# Editing a minibinder against FtsE

The surface this binder covers is mostly helical, with a patch of hydrophobic side chains flanked by arginines and lysines. It belongs to the cell division ATP-binding protein FtsE from Nitrospirota. The 94-residue minibinder meets it mainly through its third and fourth helices, the loop between them, and the stretch joining its first two helices.

Target sequence: MIQLNNVTKVYNGIPVLENFTAKIDKGEFVFICGPTGSGKSTLLKLIFCEEVPDSGQIIFQDEDISDINRSRIPYIRRSIGFVFQDSRLLLHKTVYDNISIVLRVTGFSWKDTENRVKETLRLVGMEDRIYAVSKELSGGEQQKVAISRAIVKDPLVLLADEPTGNLDSKSALEIFQILEKVNKTGTTIVIATHDYDIVNKMKKKVISLENAQRA

Starting binder sequence: SRLEELVKLLEKLKEELKEGAASEKAFEKVKKEAEKYLKKFKEEVEEEGEEKDEDNILIRYILEIVVDAAEIQQGLDEESLAFWIKKLRRKLAQ

Computed backbone of the complex, before any changes:
């Protein structure tokens, strides 16, 4: 699914990733672990084609995306769902509105959109809140909606950047359990986190980044 | 016409996403431009009392979903914009 071969990324003369090599197979559930500033977010941005490596090779589904043609980036990104630490919901809009936007902007019918949103909300346990205004949700509930939005288009890969960094331990566990459910449907899961306690408990594949001395 | 103006805007936004499709900055620029147009459009339509015109309803719908999709930085890309441009051009040909 994803392969990084000797990938280096440098910001302002400082290597954030240096000769980094890793492989993530289709259907895996993988933690990317390391302290703040160790390059976790940079690694996800490289996979998402938001950043370009300074050297090395990145392969996504047998396509080299290291120096990808700009016209190919949207096709790569359609296969990738992305979950941010701060959820990035439209807080004045309902749960339904927030999830449905990614389908409506591509021209899905109202009926098909509603059916997909409901199905996705059942997966994350939020179907009873479908018409709640998003600002009224807890932080954990907001992240469940953000996960729903990221998966409603049926991506091959879900990238999550510190998806529980703003949540208490109980809510964090719920989010990781939801991500396990999503993985069981066949979606490849890649989570950047520094929550070592959860990583140890879940017994999933771990890719450790080297400690950043300046972080 | 407003439909023709919307097509020109969407073509511009499509090109901006193409050039900066890898970045948050591109989506922020697209959102700002779409919001500016949407605000001007709403003011003109309200001032002229044309909120219920079929074309204006469609224009508002498209602009609102473009603004929202750009804000969350998901679902909006060259292909989704091309879909709406094609739909609008078919409507203009009628």
């Amino acid at each position: 699914m994803i392969q990084l071969n000797n990938v280096t990324k440098v910001y302002n003369g400082i290597p954030v990733l240096e000769n980094f090599t890793a492989k993530i197979d289709k259907g895996e559930f993988v933690f990317i672990c390391g302290p703040t500033g160790s390059g976790k977010s940079t690694l996800l941005k490289l996979i998402f084609c938001e950043e370009v490596p300074d050297s090395g090779q990145i392969i996504f589904q047998d396509e080299d995306i290291s120096d990808i043609n700009r016209s190919r980036i949207p096709y790569i990104r359609r296969s990738i769902g992305f979950v941010f630490q701060d959820s990035r919901l439209l807080l004045h809009k309902t749960v339904y509105d927030n999830i449905s936007i990614v389908l409506r902007v591509t021209g899905f019918s109202w009926k098909d959109t509603e059916n997909r949103v409901k199905e996705t909300l059942r997966l994350v346990g939020m179907e009873d809140r479908i018409y709640a205004v998003s600002k009224e949700l807890s932080g954990g509930e907001q992240q469940k909606v953000a996960i729903s939005r990221a998966i409603v288009k049926d991506p091959l890969v879900l990238l999550a950047d510190e998806p529980t960094g703003n949540l208490d331990s109980k809510s964090a566990l719920e989010i990781f359990q939801i991500l396990e459910k999503v993985n069981k449907t066949g979606t490849t899961i890649v989570i950047a986190t520094h929550d070592y306690d959860i990583v140890n408990k879940m017994k999933k594949k771990v890719i450790s980044l080297e400690n950043a001395q300046r972080a | 016409s407003r439909l023709e103006e919307l097509v020109k805007l969407l073509e511009k936004l499509k090109e901006e996403l193409k050039e900066g499709a890898a970045s948050e900055k591109a989506f922020e620029k697209v959102k700002k431009e779409a919001e500016k147009y949407l605000k001007k459009f709403k003011e003109e339509v309200e001032e002229e009392g044309e909120e219920k015109d079929e074309d204006n309803i469609l224009i508002r719908y498209i602009l609102e979903i473009v603004v929202d999709a750009a804000e969350i930085q998901q679902g909006l890309d060259e292909e989704s914009l091309a879909f709406w441009i094609k739909k609008l051009r078919r409507k203009l040909a009628q």

All structures and binding outcomes here are computational predictions, and none has been measured. Each candidate is made from the running best and compared with it, and edits always refer to the binder.

## 1. E24D

E24, on binder helix 2, forms a salt bridge with target R88 but also lies near the like charge of target E50. True or false: E24D strengthens predicted binding.

False; binding is predicted to weaken, and the edit is dropped. Aspartate is one carbon shorter, and it loses the bridge while staying close to E50. It may keep the repulsion without the compensating attraction.

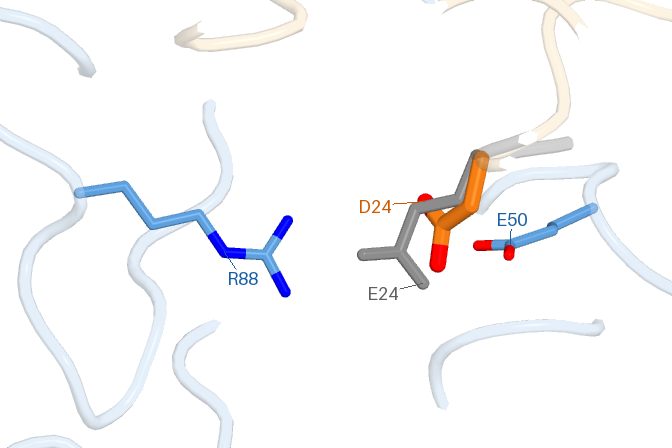
E24D beside target E50 and R88, with the old side chain in gray, the new one in orange and target residues in blue. Throughout, dashed lines are the polar contacts of just the one model drawn; the discussion ignores those that don't recur across predictions.

## 2. A21P

In the binder's first loop, A21 makes a backbone hydrogen bond to target R77. Is the A21P variant a stronger binder in the model?

No, it is predicted to bind about as well, so alanine stays. Proline gives up the hydrogen bond and rests against target E50, which may be a roughly even trade.

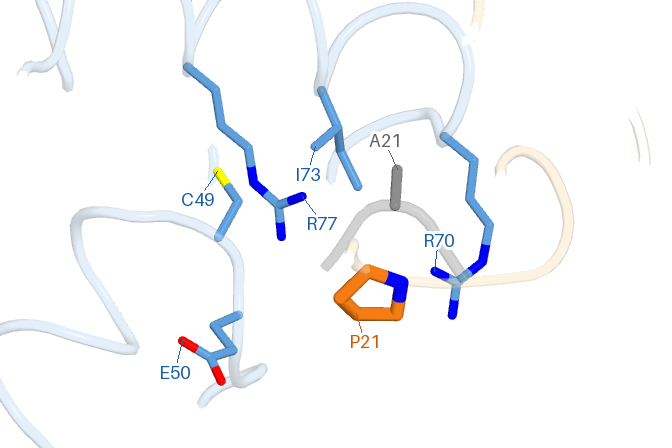
A21P with target C49, E50, R70, I73 and R77.

## 3. A22G and Q74E

Binder loop residue A22 hydrogen-bonds through its backbone to target R77, while Q74, in the loop after helix 3, bonds to the backbone of target F82. Do A22G and Q74E together impair binding?

No; predicted binding is left intact, though with no gain the pair is set aside. G22 keeps the backbone bond, and E74 touches target V102 and pairs with K153. Elsewhere, binder A21 loses its hydrogen bond and E24 its salt bridge, so gains and losses may cancel.

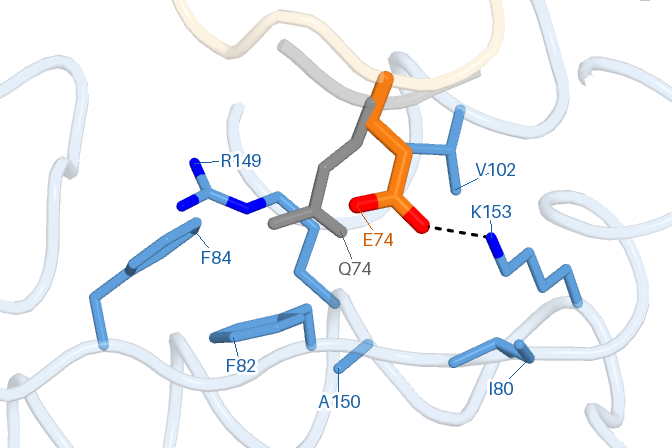
Q74E among target residues including F82, V102, R149 and K153.

## 4. I65L

I65, on binder helix 3, sits against target I101, R104 and V105. True or false: I65L tightens the modelled binding.

True, predicted binding improves, and this becomes the running best. Leucine touches the same residues, but it branches farther from the backbone and may fit them more comfortably. Binder S80 also gains contact with V105, while A21 and Q74 lose their hydrogen bonds to the target.

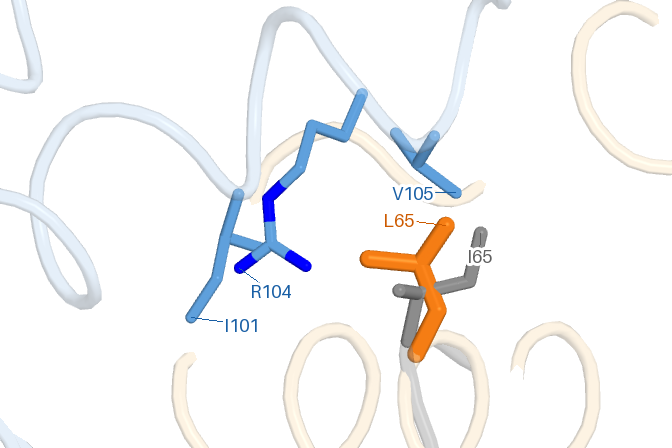
I65L against target I101, R104 and V105.

## 5. D68H

One turn along helix 3, D68 touches target L90 and I101 and forms a salt bridge with K93. Is the D68H variant a stronger binder?

No, it is predicted to be far weaker, and aspartate stays. Histidine still reaches L90 and I101, but the salt bridge disappears. A mostly neutral ring is probably a poor substitute for a negative charge beside this lysine.

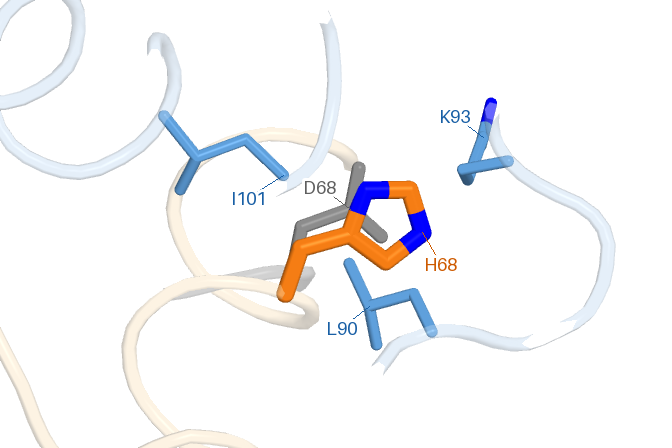
D68H with target L90, K93 and I101.

## 6. E19Y and E78V

E19, on binder helix 1, makes a backbone hydrogen bond to target R70. E78, on helix 4, only grazes target R70, S71 and P74. Does combining E19Y with E78V impair binding?

No; computed binding holds steady, and the running best is unchanged. Y19 keeps the backbone bond, and V78 just brushes P74. Neither original side chain appears to contribute much.

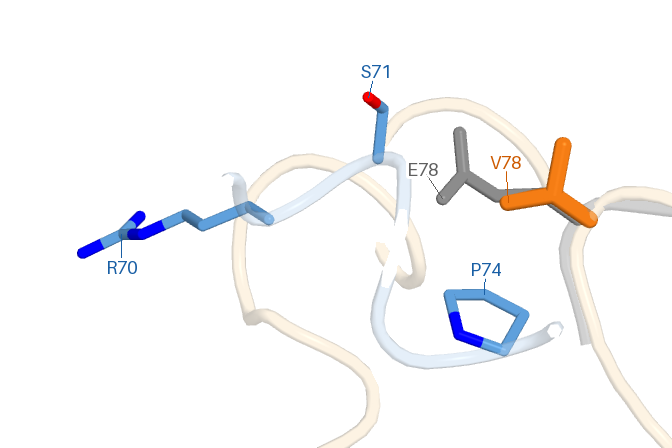
E78V near target R70, S71 and P74.

## 7. I57R and Q74E

I57, on binder helix 3, has no consistent contact with the target. Q74 now only skims target F82, F84, I101, V102 and R149. True or false: I57R with Q74E strengthens binding.

True, binding is predicted to improve, and both edits are carried forward. E74 forms a salt bridge with target R149, while R57 still finds no steady partner. The new charge pair is a plausible reason, but Q74E brings no net gain alongside A22G, and neither edit is tested alone.

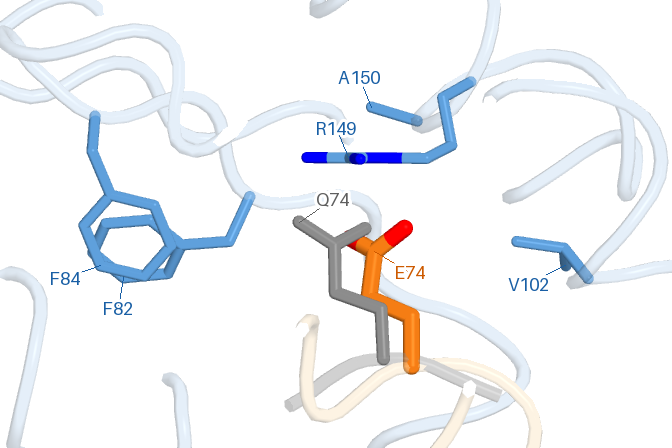
Q74E with target F82, F84, V102, R149 and A150.

## 8. A69V and E78A

A69, on binder helix 3, nestles against target V105, and E78 lightly touches target S71 and P74. Is the variant with A69V and E78A a stronger binder?

No, its predicted binding is much weaker, and both edits are dropped. V69 contacts target I101 as well as V105, binder D68 loses touch with I101, and A78 makes no lasting contact. Valine may crowd a tight spot, though its effect cannot be separated from that of E78A.

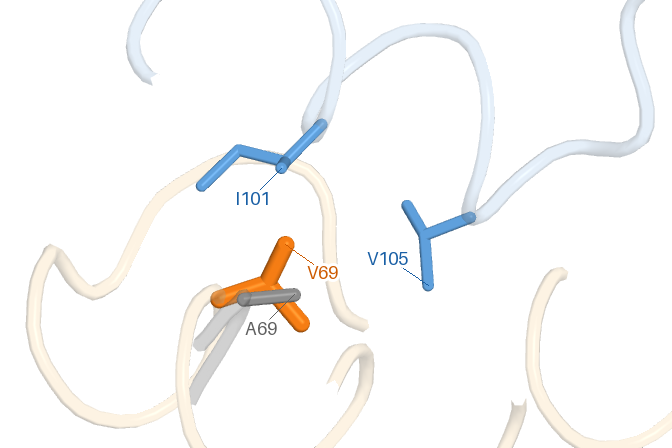
A69V beside target I101 and V105.

## 9. A69G

A69G removes the methyl group with which the binder meets target V105 at this position. Does it impair binding?

Yes, predicted binding is severely impaired, so alanine stays. Glycine makes only glancing contact with target I101, and binder L65 loses its hold on that residue. The missing methyl probably leaves a gap, and glycine may also loosen the helix.

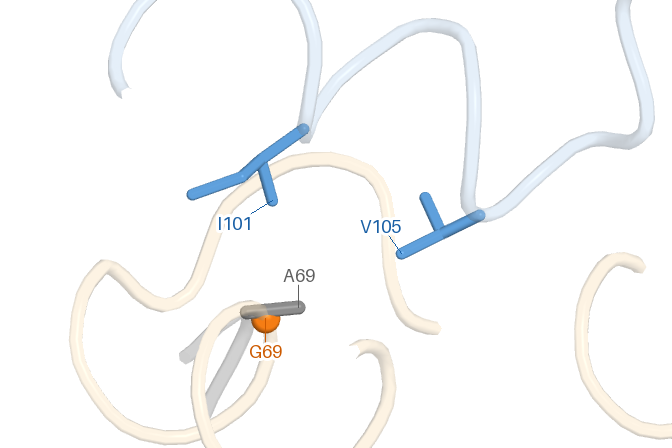
A69G beside target I101 and V105.

## 10. L65F

Binder L65 lies across target I101, R104 and V105. True or false: L65F, which puts an aromatic ring there, strengthens binding.

False; computed binding gets far weaker, and leucine is kept. F65 retains I101 and R104 but loses V105. Binder A69, S80 and F83 also part from target V105, T106 and G107, respectively, suggesting that the rigid ring props the surfaces apart.

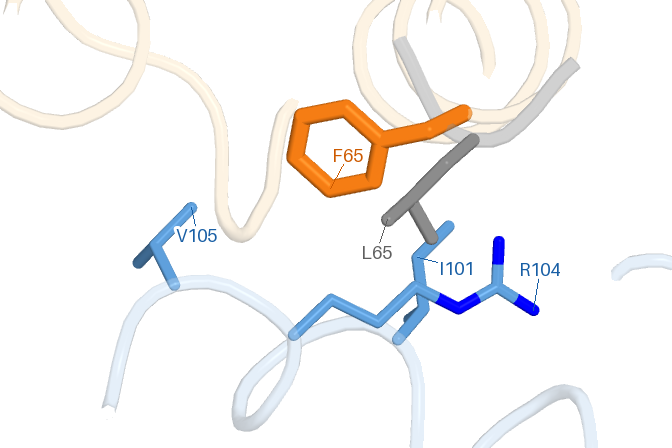
L65F with target I101, R104 and V105.

## 11. S80Q

S80, on binder helix 4, rests against target T106. Is the S80Q variant a stronger binder?

No, it is expected to bind much more weakly, so serine stays. Glutamine contacts target V105 in place of T106, and binder A69 loses its own contact with V105. The longer side chain may intrude where helix 3 needs to sit.

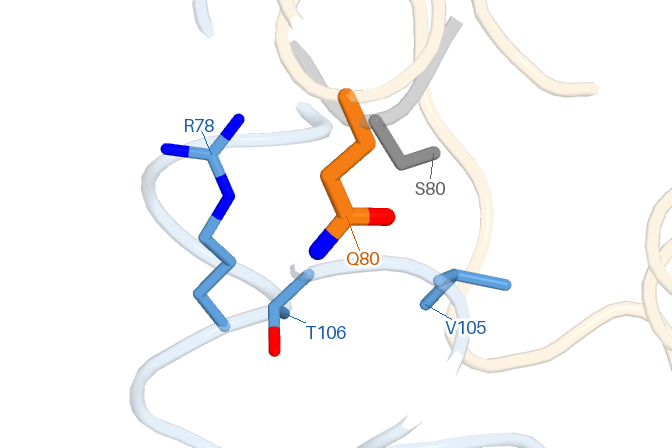
S80Q with target R78, V105 and T106.

## 12. A22L

Back in the binder's first loop, A22 holds target R77 through a backbone hydrogen bond. Does A22L impair binding?

No, it improves predicted binding and joins the running best. Leucine keeps the bond and lays its side chain against target I73, P74 and R77. It probably buries a nonpolar surface that alanine is too short to cover.

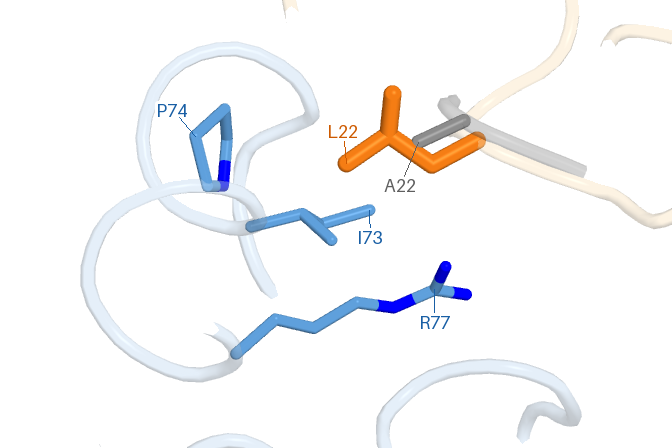
A22L with target I73, P74 and R77.

## 13. L65M and E74Q

Binder L65 contacts target I101, R104 and V105. In the current model, E74 touches target V102 and has K153 as its salt-bridge partner. True or false: L65M with E74Q strengthens binding.

False; predicted binding is essentially unchanged, and neither edit is kept. Flexible methionine reaches the same residues as leucine, while Q74 loses the bridge and makes only faint contacts. Either the charge at 74 matters little or methionine offsets its loss; this pair cannot tell us which.

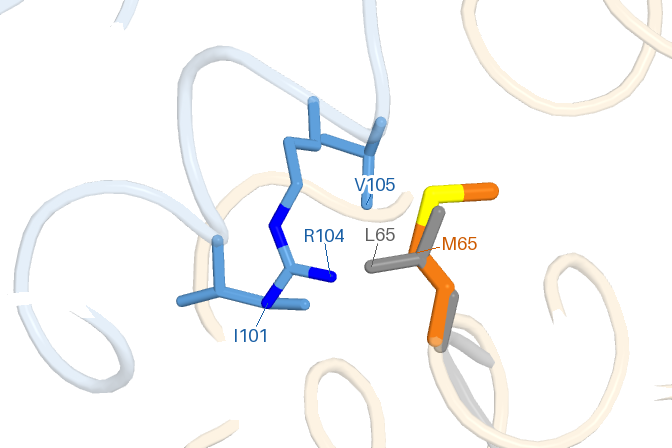
L65M against target I101, R104 and V105.

## 14. E19R and S80F

Binder E19 bonds through its backbone to target R70, and S80 sits against target T106. Do E19R and S80F make a stronger binder?

No, the modelled binding is far weaker, and both are discarded. R19 keeps the backbone bond. F80 lands on target R104 and V105, while binder L65 loses V105 and D68 loses its packing against K93 and I101. Crowding at 80 would echo S80Q, but a positive charge near R70 could also contribute.

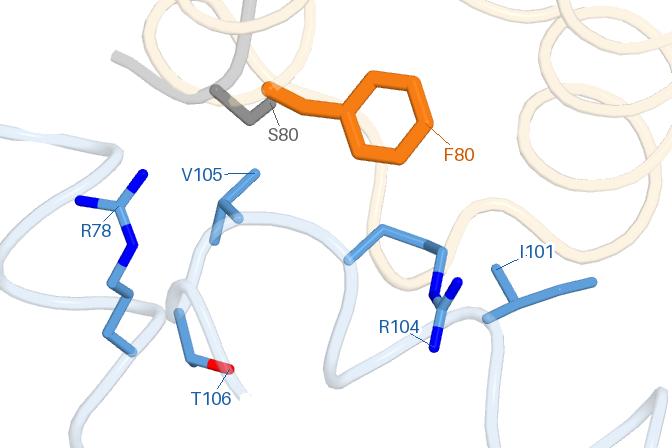
S80F with target R78, I101, R104, V105 and T106.

## 15. E19Q

E19Q removes the charge from the binder residue whose backbone holds target R70. Does it impair binding?

No; binding is predicted to stay about the same, and the running best keeps E19. Glutamine makes the same hydrogen bond, as expected for a contact that runs through the main chain.

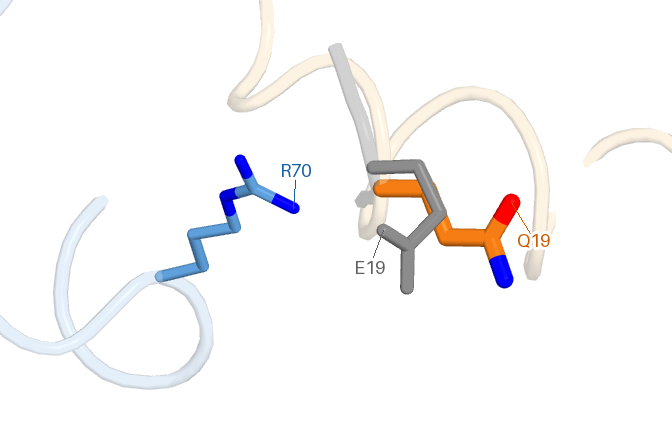
E19Q beside target R70.

## 16. L22K

Binder L22 covers target I73, P74 and R77, with a backbone hydrogen bond to the last. Is the L22K variant a stronger binder?

No, it is predicted to be weaker, and leucine stays. Lysine keeps the bond and still touches I73 and P74, but no longer lies against R77. Its positive charge is probably unwelcome beside that arginine, and it suits a nonpolar patch less well.

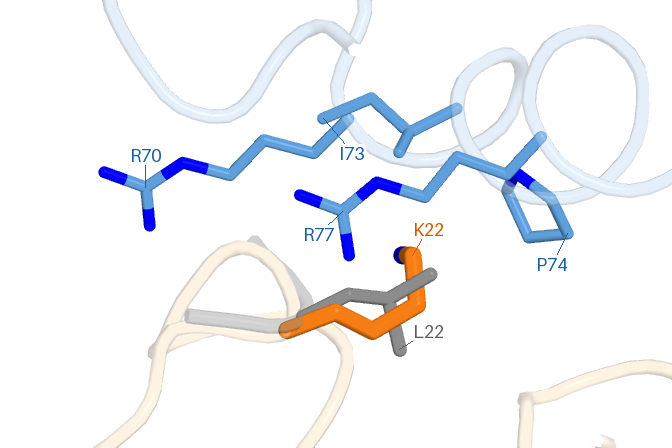
L22K with target R70, I73, P74 and R77.

## The resulting design

The overall best is candidate 12, which carries A22L, I57R, I65L and Q74E. It is predicted to bind far better than the starting design, and its interface is modelled with confidence.

Final binder sequence: SRLEELVKLLEKLKEELKEGALSEKAFEKVKKEAEKYLKKFKEEVEEEGEEKDEDNRLIRYILELVVDAAEIQEGLDEESLAFWIKKLRRKLAQ

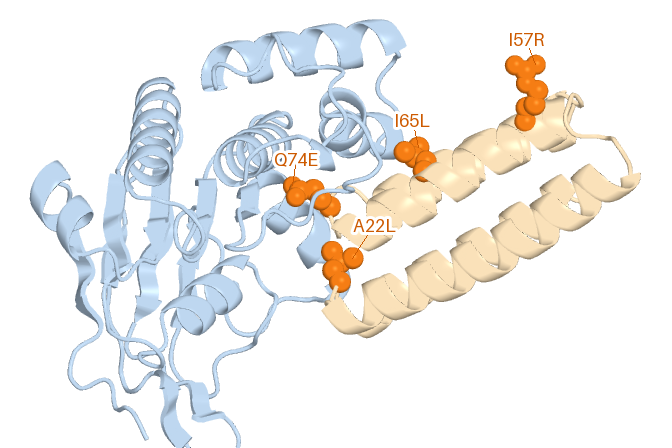
The whole final complex, with the target in pale blue, the binder in pale orange and side chains that differ from the start as orange spheres.

## What FtsE wants from a binder

The predictions favor a close fit around target I101 and V105. At binder position 65, leucine does better than isoleucine and much better than phenylalanine, while methionine is tolerated alongside E74Q. Alanine at 69 and serine at 80 appear to be the sizes this patch accommodates. Glycine at 69 and glutamine at 80 are best avoided, and valine at 69 and phenylalanine at 80 are suspect, though each appears only in a pair.

A second nonpolar patch, at target I73 and P74, favors leucine at binder position 22 over alanine or lysine.

Among the polar contacts, the predictions most clearly favor aspartate at 68, facing target K93, and they prefer glutamate to aspartate at 24. Glutamate at 74 complements target R149 or K153, but its separate benefit, like that of R57, is unresolved. Position 19 makes its contact through the backbone and accepts glutamine. Binder E71, I72, D77, E79, F83 and W84 also line the modelled interface, but no candidate tests what could replace them.